The target is the bacterial phosphocarrier protein HPr.

Target sequence: MVRETPNQAVVRKVLIPNEPGLHARPASVFVKLACKFDSEIWVGCNDDKVNGKSIIGLLTLAAGKGMQIAIEAEGKDAKIAVDALAALVEGNFEIT

Starting minibinder sequence: SSYPSTPEGKEAYAAFVRRNYREERADIIRANRRSRRPMSPGELAAELRGLYRAFLKALRIVFA

Folding the sequences together gives this model.
Amino acid sequence: MVRETPNQAVVRKVLIPNEPGLHARPASVFVKLACKFDSEIWVGCNDDKVNGKSIIGLLTLAAGKGMQIAIEAEGKDAKIAVDALAALVEGNFEIT
Amino acid sequence: SSYPSTPEGKEAYAAFVRRNYREERADIIRANRRSRRPMSPGELAAELRGLYRAFLKALRIVFA
């Protein structure tokens, strides 16, 4: 459930559905989408928090199947960004 | 699995990591140079050190 308040960060938690999780191709797809939004975007896992617009950052999370990540965004399009990124993850990074 | 188990696969993944590190580093420097509020030299150095540490961590995961 996403809780929205005015002028605050939007956070949504999702489970990684795929083996092997946020690796090279899924990370690239995630970053490509994240970069379309003006908001700052962060991804958290196991007390680590990385820049969601950085492939290098995402790879360091080593987030595998069944692990929970938190997608956080702050900015004027934060809600739309979080919703889109969460949908990408929940859809098993299926685009091409 | 997507994490390679062969030496050849590990080297390909490492090349991917090195290429992306190089590109992201260049992007930070370029964006800072073009910013209407550039980071100070110290702030930029800290940002680049952070990326370098993440790069090393990403490499360790591949070769762990």
């Amino acid at each position: 459930m996403v809780r929205e308040t005015p002028n605050q960060a939007v956070v949504r938690k999702v489970l990684i559905p795929n083996e092997p999780g946020l690796h090279a191709r899924p990370a690239s797809v995630f970053v490509k989408l994240a970069c379309k939004f003006d908001s700052e975007i962060w991804v958290g896992c196991n007390d680590d928090k990385v820049n969601g617009k950085s492939i290098i950052g995402l790879l360091t999370l080593a987030a595998g199947k069944g692990m929970q990540i938190a997608i956080e965004a702050e900015g004027k399009d934060a809600k739309i960004a979080v919703d889109a990124l969460a949908a990408l993850v929940e859809g098993n990074f299926e685009i091409t | 699995s997507s994490y390679p188990s062969t030496p050849e696969g590990k080297e390909a993944y490492a090349a991917f990591v090195r290429r992306n590190y190089r590109e992201e580093r260049a992007d930070i420097i370029r964006a800072n140079r073009r910013s209407r509020r550039p980071m100070s030299p110290g702030e930029l150095a800290a940002e680049l050190r952070g990326l370098y540490r993440a790069f090393l961590k990403a490499l360790r995961i591949v070769f762990a």

Every structure and every verdict on binding here came from computation, not from experiment.

The first variant, E24L in the binder's first helix, was predicted to impair binding severely. The binder's Glu24 had hydrogen-bonded to the target's Ser54 and to the backbone of Ile55 and Ile56, while resting against Ser54 and Ile56. Leucine's side chain cannot form hydrogen bonds, which probably explains why this variant could not be placed reliably on HPr.

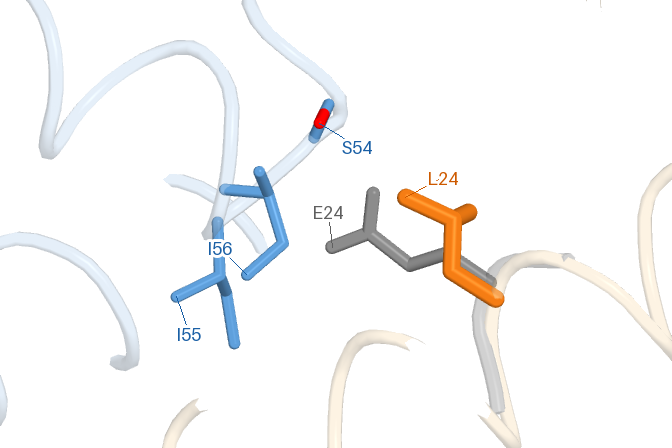
E24L on the earlier design's pose, with the old side chain in gray, the new one in orange, and the target's Ser54, Ile55 and Ile56 in blue. These views use one predicted model apiece and draw its polar contacts as dashes; the text counts only contacts that most of the models share.

Putting isoleucine at the same spot, E24I, was also predicted to impair binding heavily, and no convincing complex emerged. Isoleucine branches differently from leucine but is just as unable to accept a hydrogen bond. Hydrophobic surface alone seemed a poor substitute, even beside two target isoleucines.

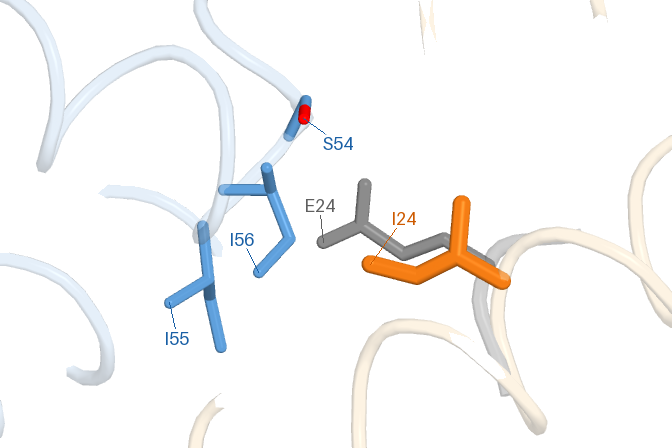
E24I, overlaid on the earlier pose beside the target's Ser54, Ile55 and Ile56.

In the binder's second helix, K57R was predicted to impair binding sharply. Lys57 had lain against the target's Thr60, whereas the arginine variant had no dependable position. Both residues are positive, so the trouble may have been arginine's broader, flatter tip.

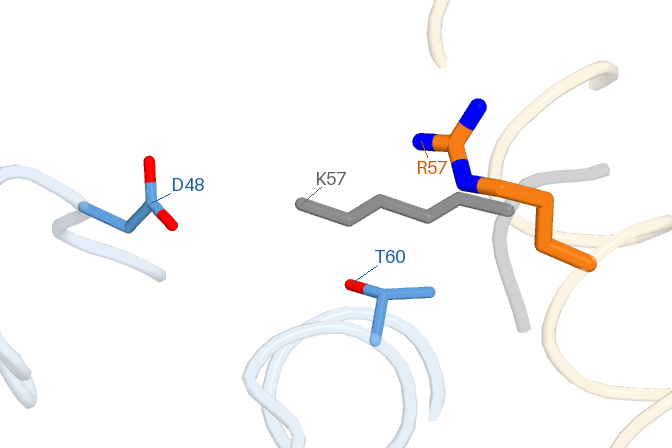
K57R, shown with the target's Asp48 and Thr60.

V17I, in the first helix, was predicted to improve binding and became the running best. Valine had only grazed the target's Ile56 and Leu59, and isoleucine did the same. An extra carbon plausibly suited those hydrophobic neighbors, but the contacts at this position did not explain the gain.

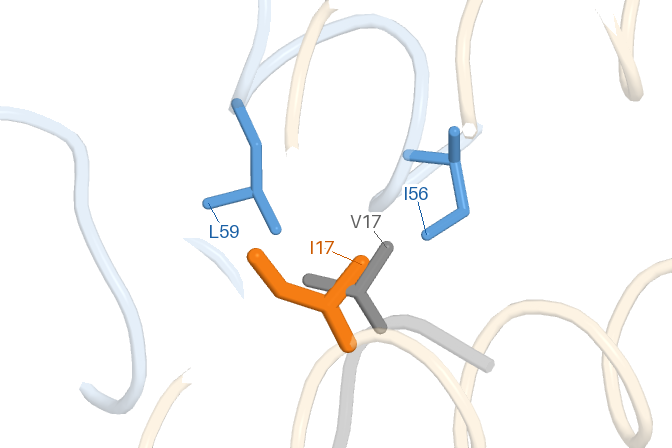
V17I next to the target's Ile56 and Leu59.

With V17I carried forward, K57M was predicted to impair binding greatly. In the running best, the binder's Lys57 formed a salt bridge with the target's Asp48 as well as touching Thr60. Methionine keeps a long, flexible chain but drops the charge, a likely reason the modelled complex became uncertain.

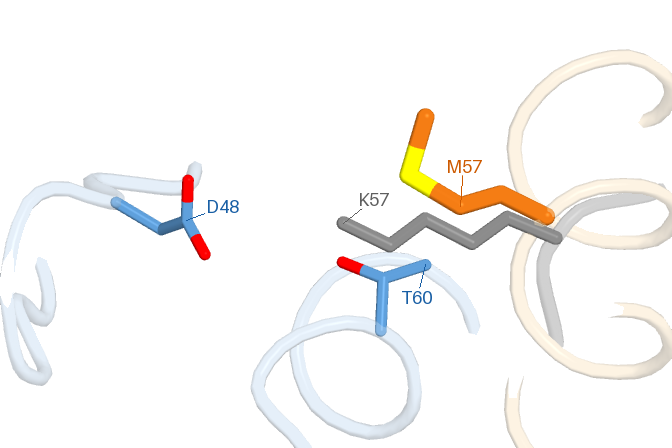
K57M, with Asp48 and Thr60 of the target drawn alongside.

The first-helix edit Y13L was predicted to impair binding badly. In the running best, the binder's Tyr13 sat against the target's Ala24 and hydrogen-bonded to its backbone. The leucine variant found no clear way to dock, perhaps because it lacked a polar tip to make that bond.

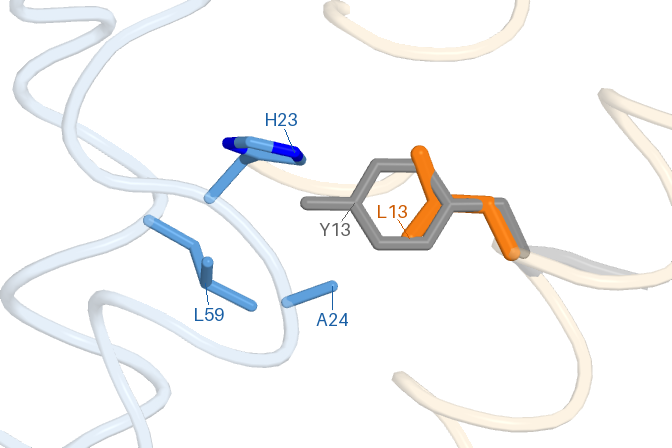
Y13L, superimposed on the earlier pose near the target's His23, Ala24 and Leu59.

At the binder's N-terminus, S1R was predicted to impair binding. Ser1 had made no consistent contact, and arginine merely brushed the target's Pro20. Meanwhile, the binder's Ile61 lost its packing against the target's Ala62, so the longer side chain appeared to add little while costing a contact elsewhere.

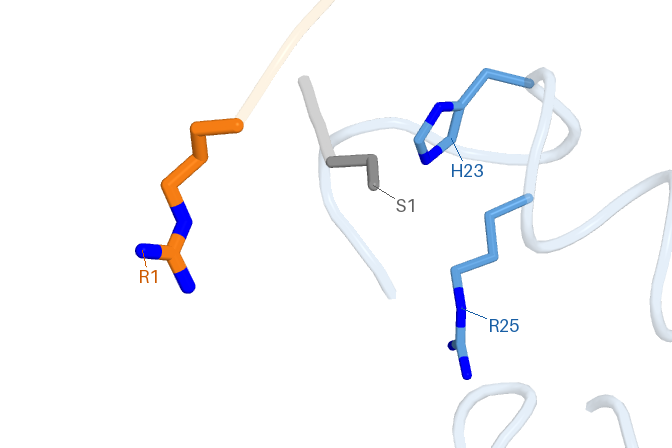
S1R, shown with the target's His23 and Arg25.

One residue along that loop, S2L was predicted to leave binding essentially unchanged. Serine had rested on the target's Pro20, while leucine lay against His23 and Ala62 instead. This looked like an even trade of one patch for another, and the edit was not kept.

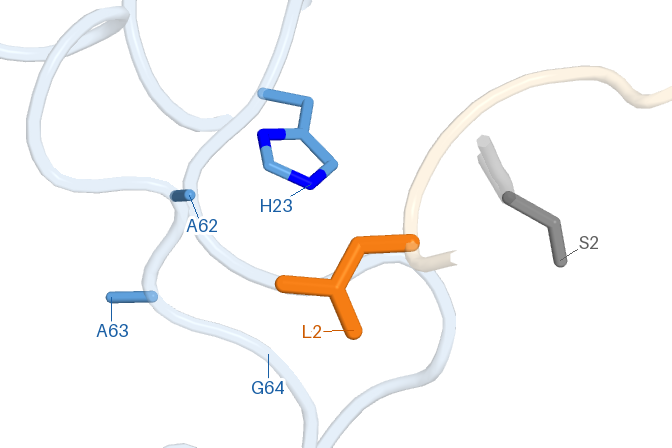
S2L, with the old binder laid onto the new pose, near the target's His23, Ala62, Ala63 and Gly64.

E24Q was predicted to impair binding drastically. Glutamine is nearly the same shape as glutamate and can form hydrogen bonds, yet it yielded no trustworthy complex. The target's Ser54 and the backbone of Ile55 and Ile56 probably favor a charged carboxylate, with two accepting oxygens, over a neutral amide with one.

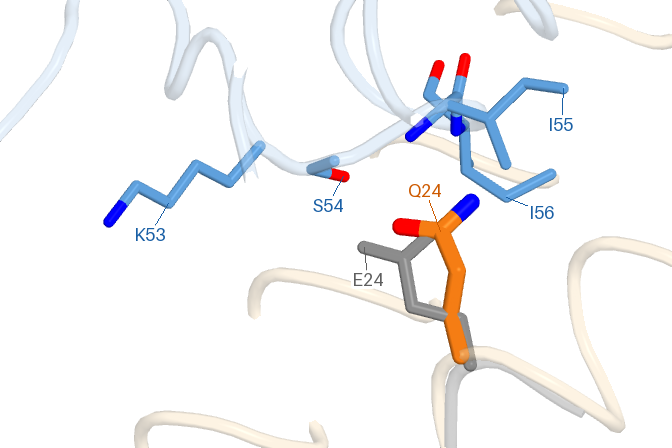
E24Q on the earlier pose, beside the target's Lys53, Ser54, Ile55 and Ile56.

Glutamine in the second helix, K57Q, was likewise predicted to impair binding severely, leaving the binder's placement in doubt. Shorter than lysine and uncharged, it could not reproduce the salt bridge to the target's Asp48. Polarity alone was apparently not enough here.

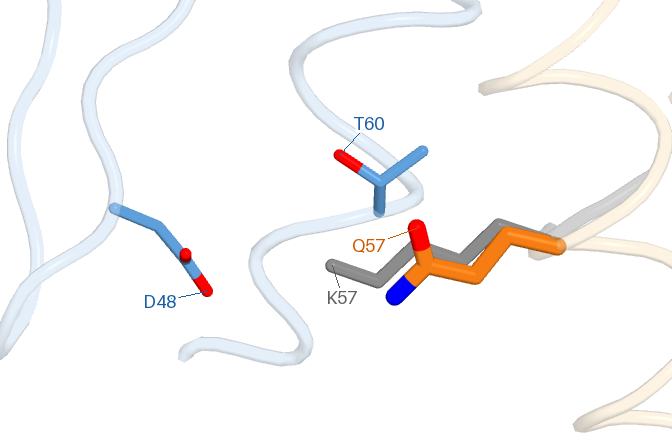
K57Q, overlaid on the earlier pose with the target's Asp48 and Thr60.

Y3T, in the binder's N-terminal loop, was predicted to impair binding. Tyrosine had lightly touched the target's Pro20 and Ala62, and the smaller threonine made no lasting contact. The binder's Asn20 gained packing against the target's Ile56, but binder Ile61 parted from target Ala62. That loss also accompanied S1R, hinting that this loop influenced how the second helix sat.

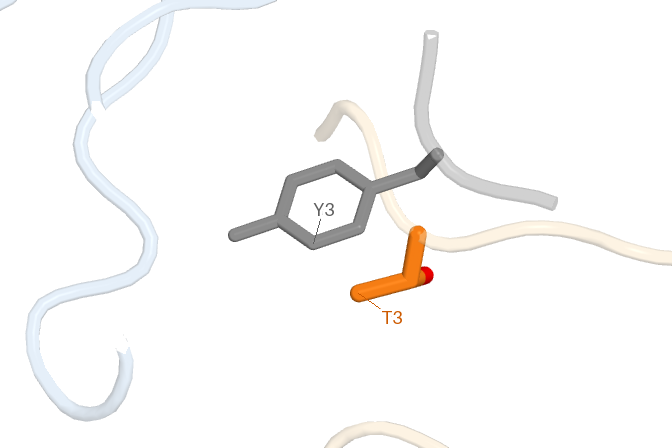
Y3T, with the old binder laid onto the new pose and no target residue close enough to draw.

The prediction for A58G was that it would greatly impair binding. The binder's Ala58, in the second helix, had only skimmed the target's Leu59 and Thr60, yet without its methyl group no reliable complex formed. Glycine tends to destabilize helices, which may have mattered more than the faint contacts.

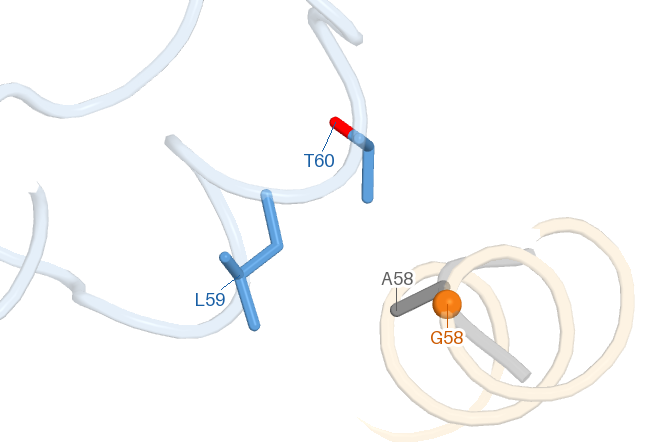
A58G next to the target's Leu59 and Thr60.

Back in the first helix, Y21R was predicted to impair binding heavily. The binder's Tyr21 had leaned on the target's Ile56, and with arginine the docking became unclear. A flexible, charged side chain was presumably a poorer cover for that hydrophobic residue than an aromatic ring.

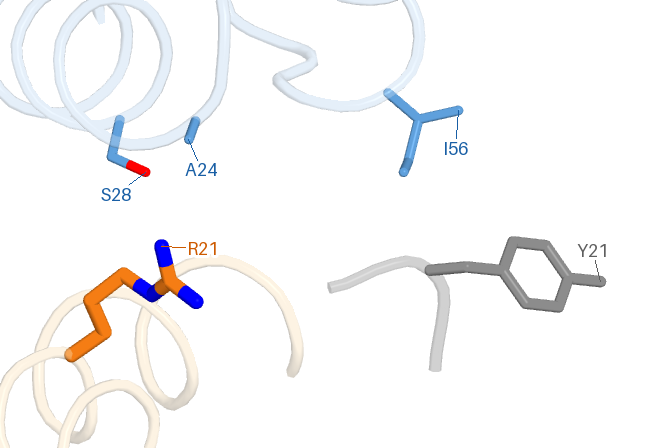
Y21R, superimposed on the earlier pose with the target's Ala24, Ser28 and Ile56.

The charge reversal E24K was predicted to impair binding sharply, and the variant had no well-defined place on HPr. Lysine donates hydrogen bonds where glutamate accepts them, making it a likely mismatch for the backbone NH groups of the target's Ile55 and Ile56.

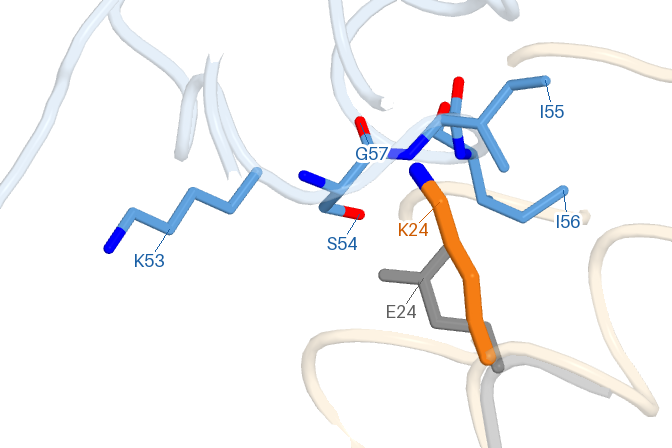
E24K on the earlier pose, with the target's Lys53, Ser54, Ile55, Ile56 and Gly57.

Y13E was predicted to improve binding, and it joined V17I in the running best. Like tyrosine, glutamate touched the target's Ala24 and hydrogen-bonded to its backbone, and the binder's Ile17 now packed against the target's Leu59. Set beside Y13L, this suggested that a hydrogen-bonding tip mattered more than a ring. The smaller side chain may also have let the helix settle closer.

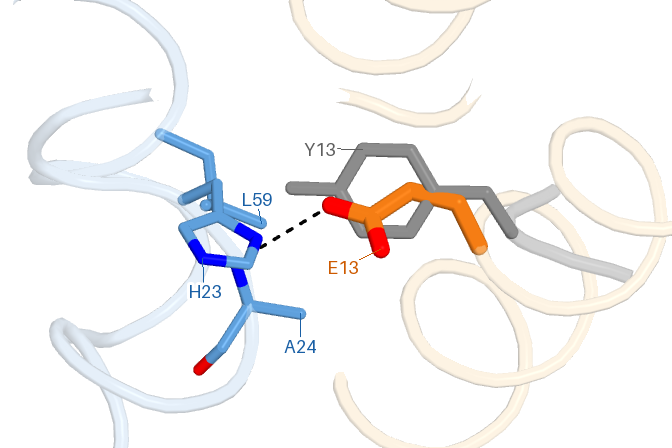
Y13E, shown with the target's His23, Ala24 and Leu59.

On that new background, E24H was predicted to impair binding drastically. The binder's Glu24 had still been bonded to the target's Ser54 and the backbone of Ile55 and Ile56, while histidine gave no credible arrangement. Its mostly neutral ring probably could not engage those partners as a carboxylate did.

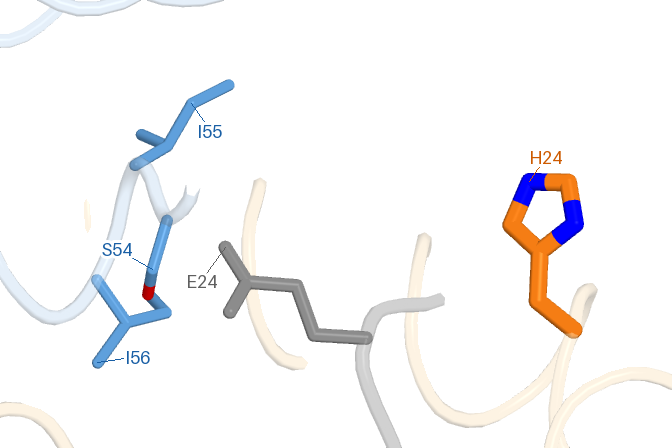
E24H, overlaid on the earlier pose near the target's Ser54, Ile55 and Ile56.

I17M was predicted to impair binding by a wide margin. The binder's Ile17 had nestled against the target's Leu59, but the methionine variant could not be positioned with confidence. Since methionine is also hydrophobic, shape was the likelier issue: valine and isoleucine are both compact and branch close to the backbone, whereas methionine is long and flexible.

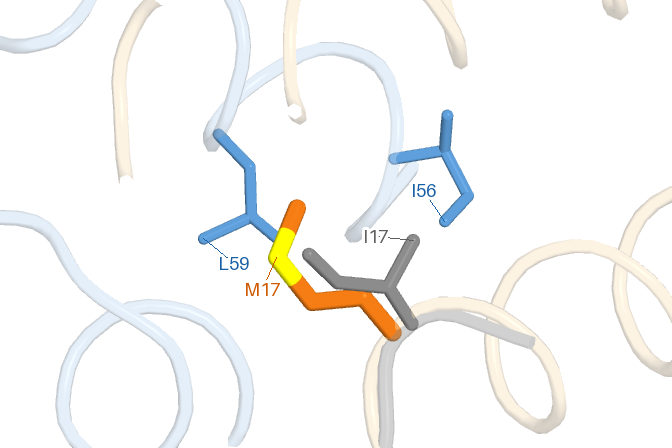
I17M on the earlier pose, beside the target's Ile56 and Leu59.

A turn further along the first helix, N20T was predicted to improve binding and was added to the running best. Asparagine had packed only against the target's Ile55, while threonine reached both Ile55 and Ile56. Its methyl group plausibly suited this hydrophobic pair better than an amide did. The gain came even though the binder's Glu13 lost its packing against the target's Ala24.

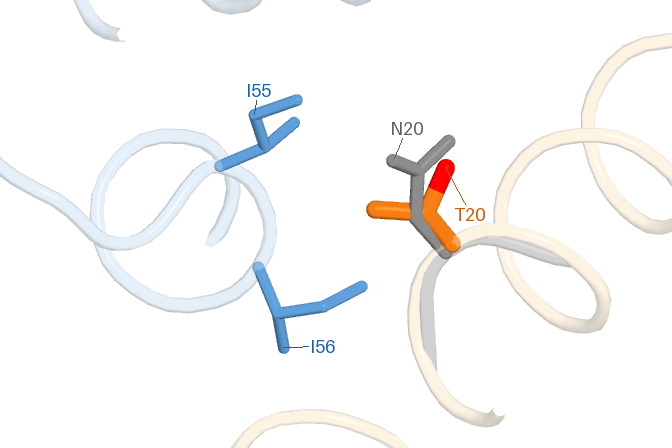
N20T next to the target's Ile55 and Ile56.

K57Y was predicted to impair binding severely. Tyrosine lay against the target's Thr60 just as lysine had, and the binder's Glu13 regained its packing on the target's Ala24, but binder Tyr21 lost contact with target Ile56. The bulky ring may have shifted the binder enough to disturb that hydrophobic pairing.

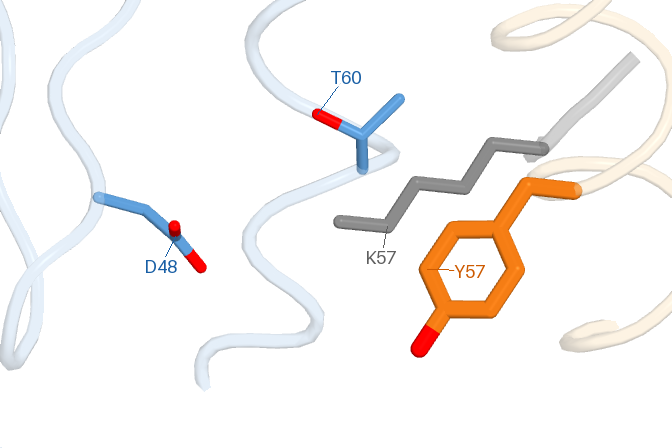
K57Y, shown with the target's Asp48 and Thr60.

The best design overall combined V17I, Y13E and N20T. It had a confidently modelled interface and was predicted to bind far better than the start.

Final sequence: SSYPSTPEGKEAEAAFIRRTYREERADIIRANRRSRRPMSPGELAAELRGLYRAFLKALRIVFA

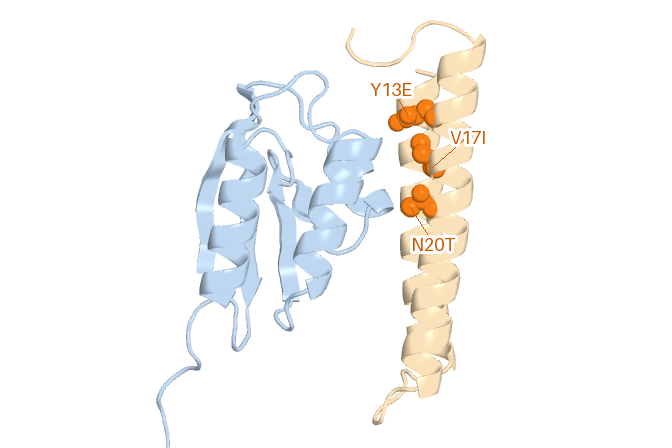
The whole final complex, with the target in pale blue, the binder in pale orange, and the side chains that differ from the start as orange spheres.

Against HPr, the predictions favor a binder that pairs a precise polar anchor with close hydrophobic packing. The anchor is glutamate at binder position 24, hydrogen-bonded to the target's Ser54 and the backbone of Ile55 and Ile56. Around it, the binder's Phe16, Ile17, Thr20, Tyr21 and Leu51 cover the target's Ala24, Ile55, Ile56 and Leu59, although Phe16 and Leu51 were never varied. Compact, branched side chains are favored here, isoleucine at 17 and threonine at 20, along with tyrosine over arginine at 21. Position 13 did best with glutamate, though it was not among the final design's main contacts. On the second helix, Lys57 and Ile61 meet the target's Thr60, and lysine beat every replacement tried, even though its salt bridge to the target's Asp48 appeared in only some models.

The predictions argue against replacing the binder's Glu24 or Lys57, even with close relatives, and against leucine at 13, methionine at 17 or glycine at 58. The N-terminal loop was more forgiving, but none of the edits there was predicted to improve binding.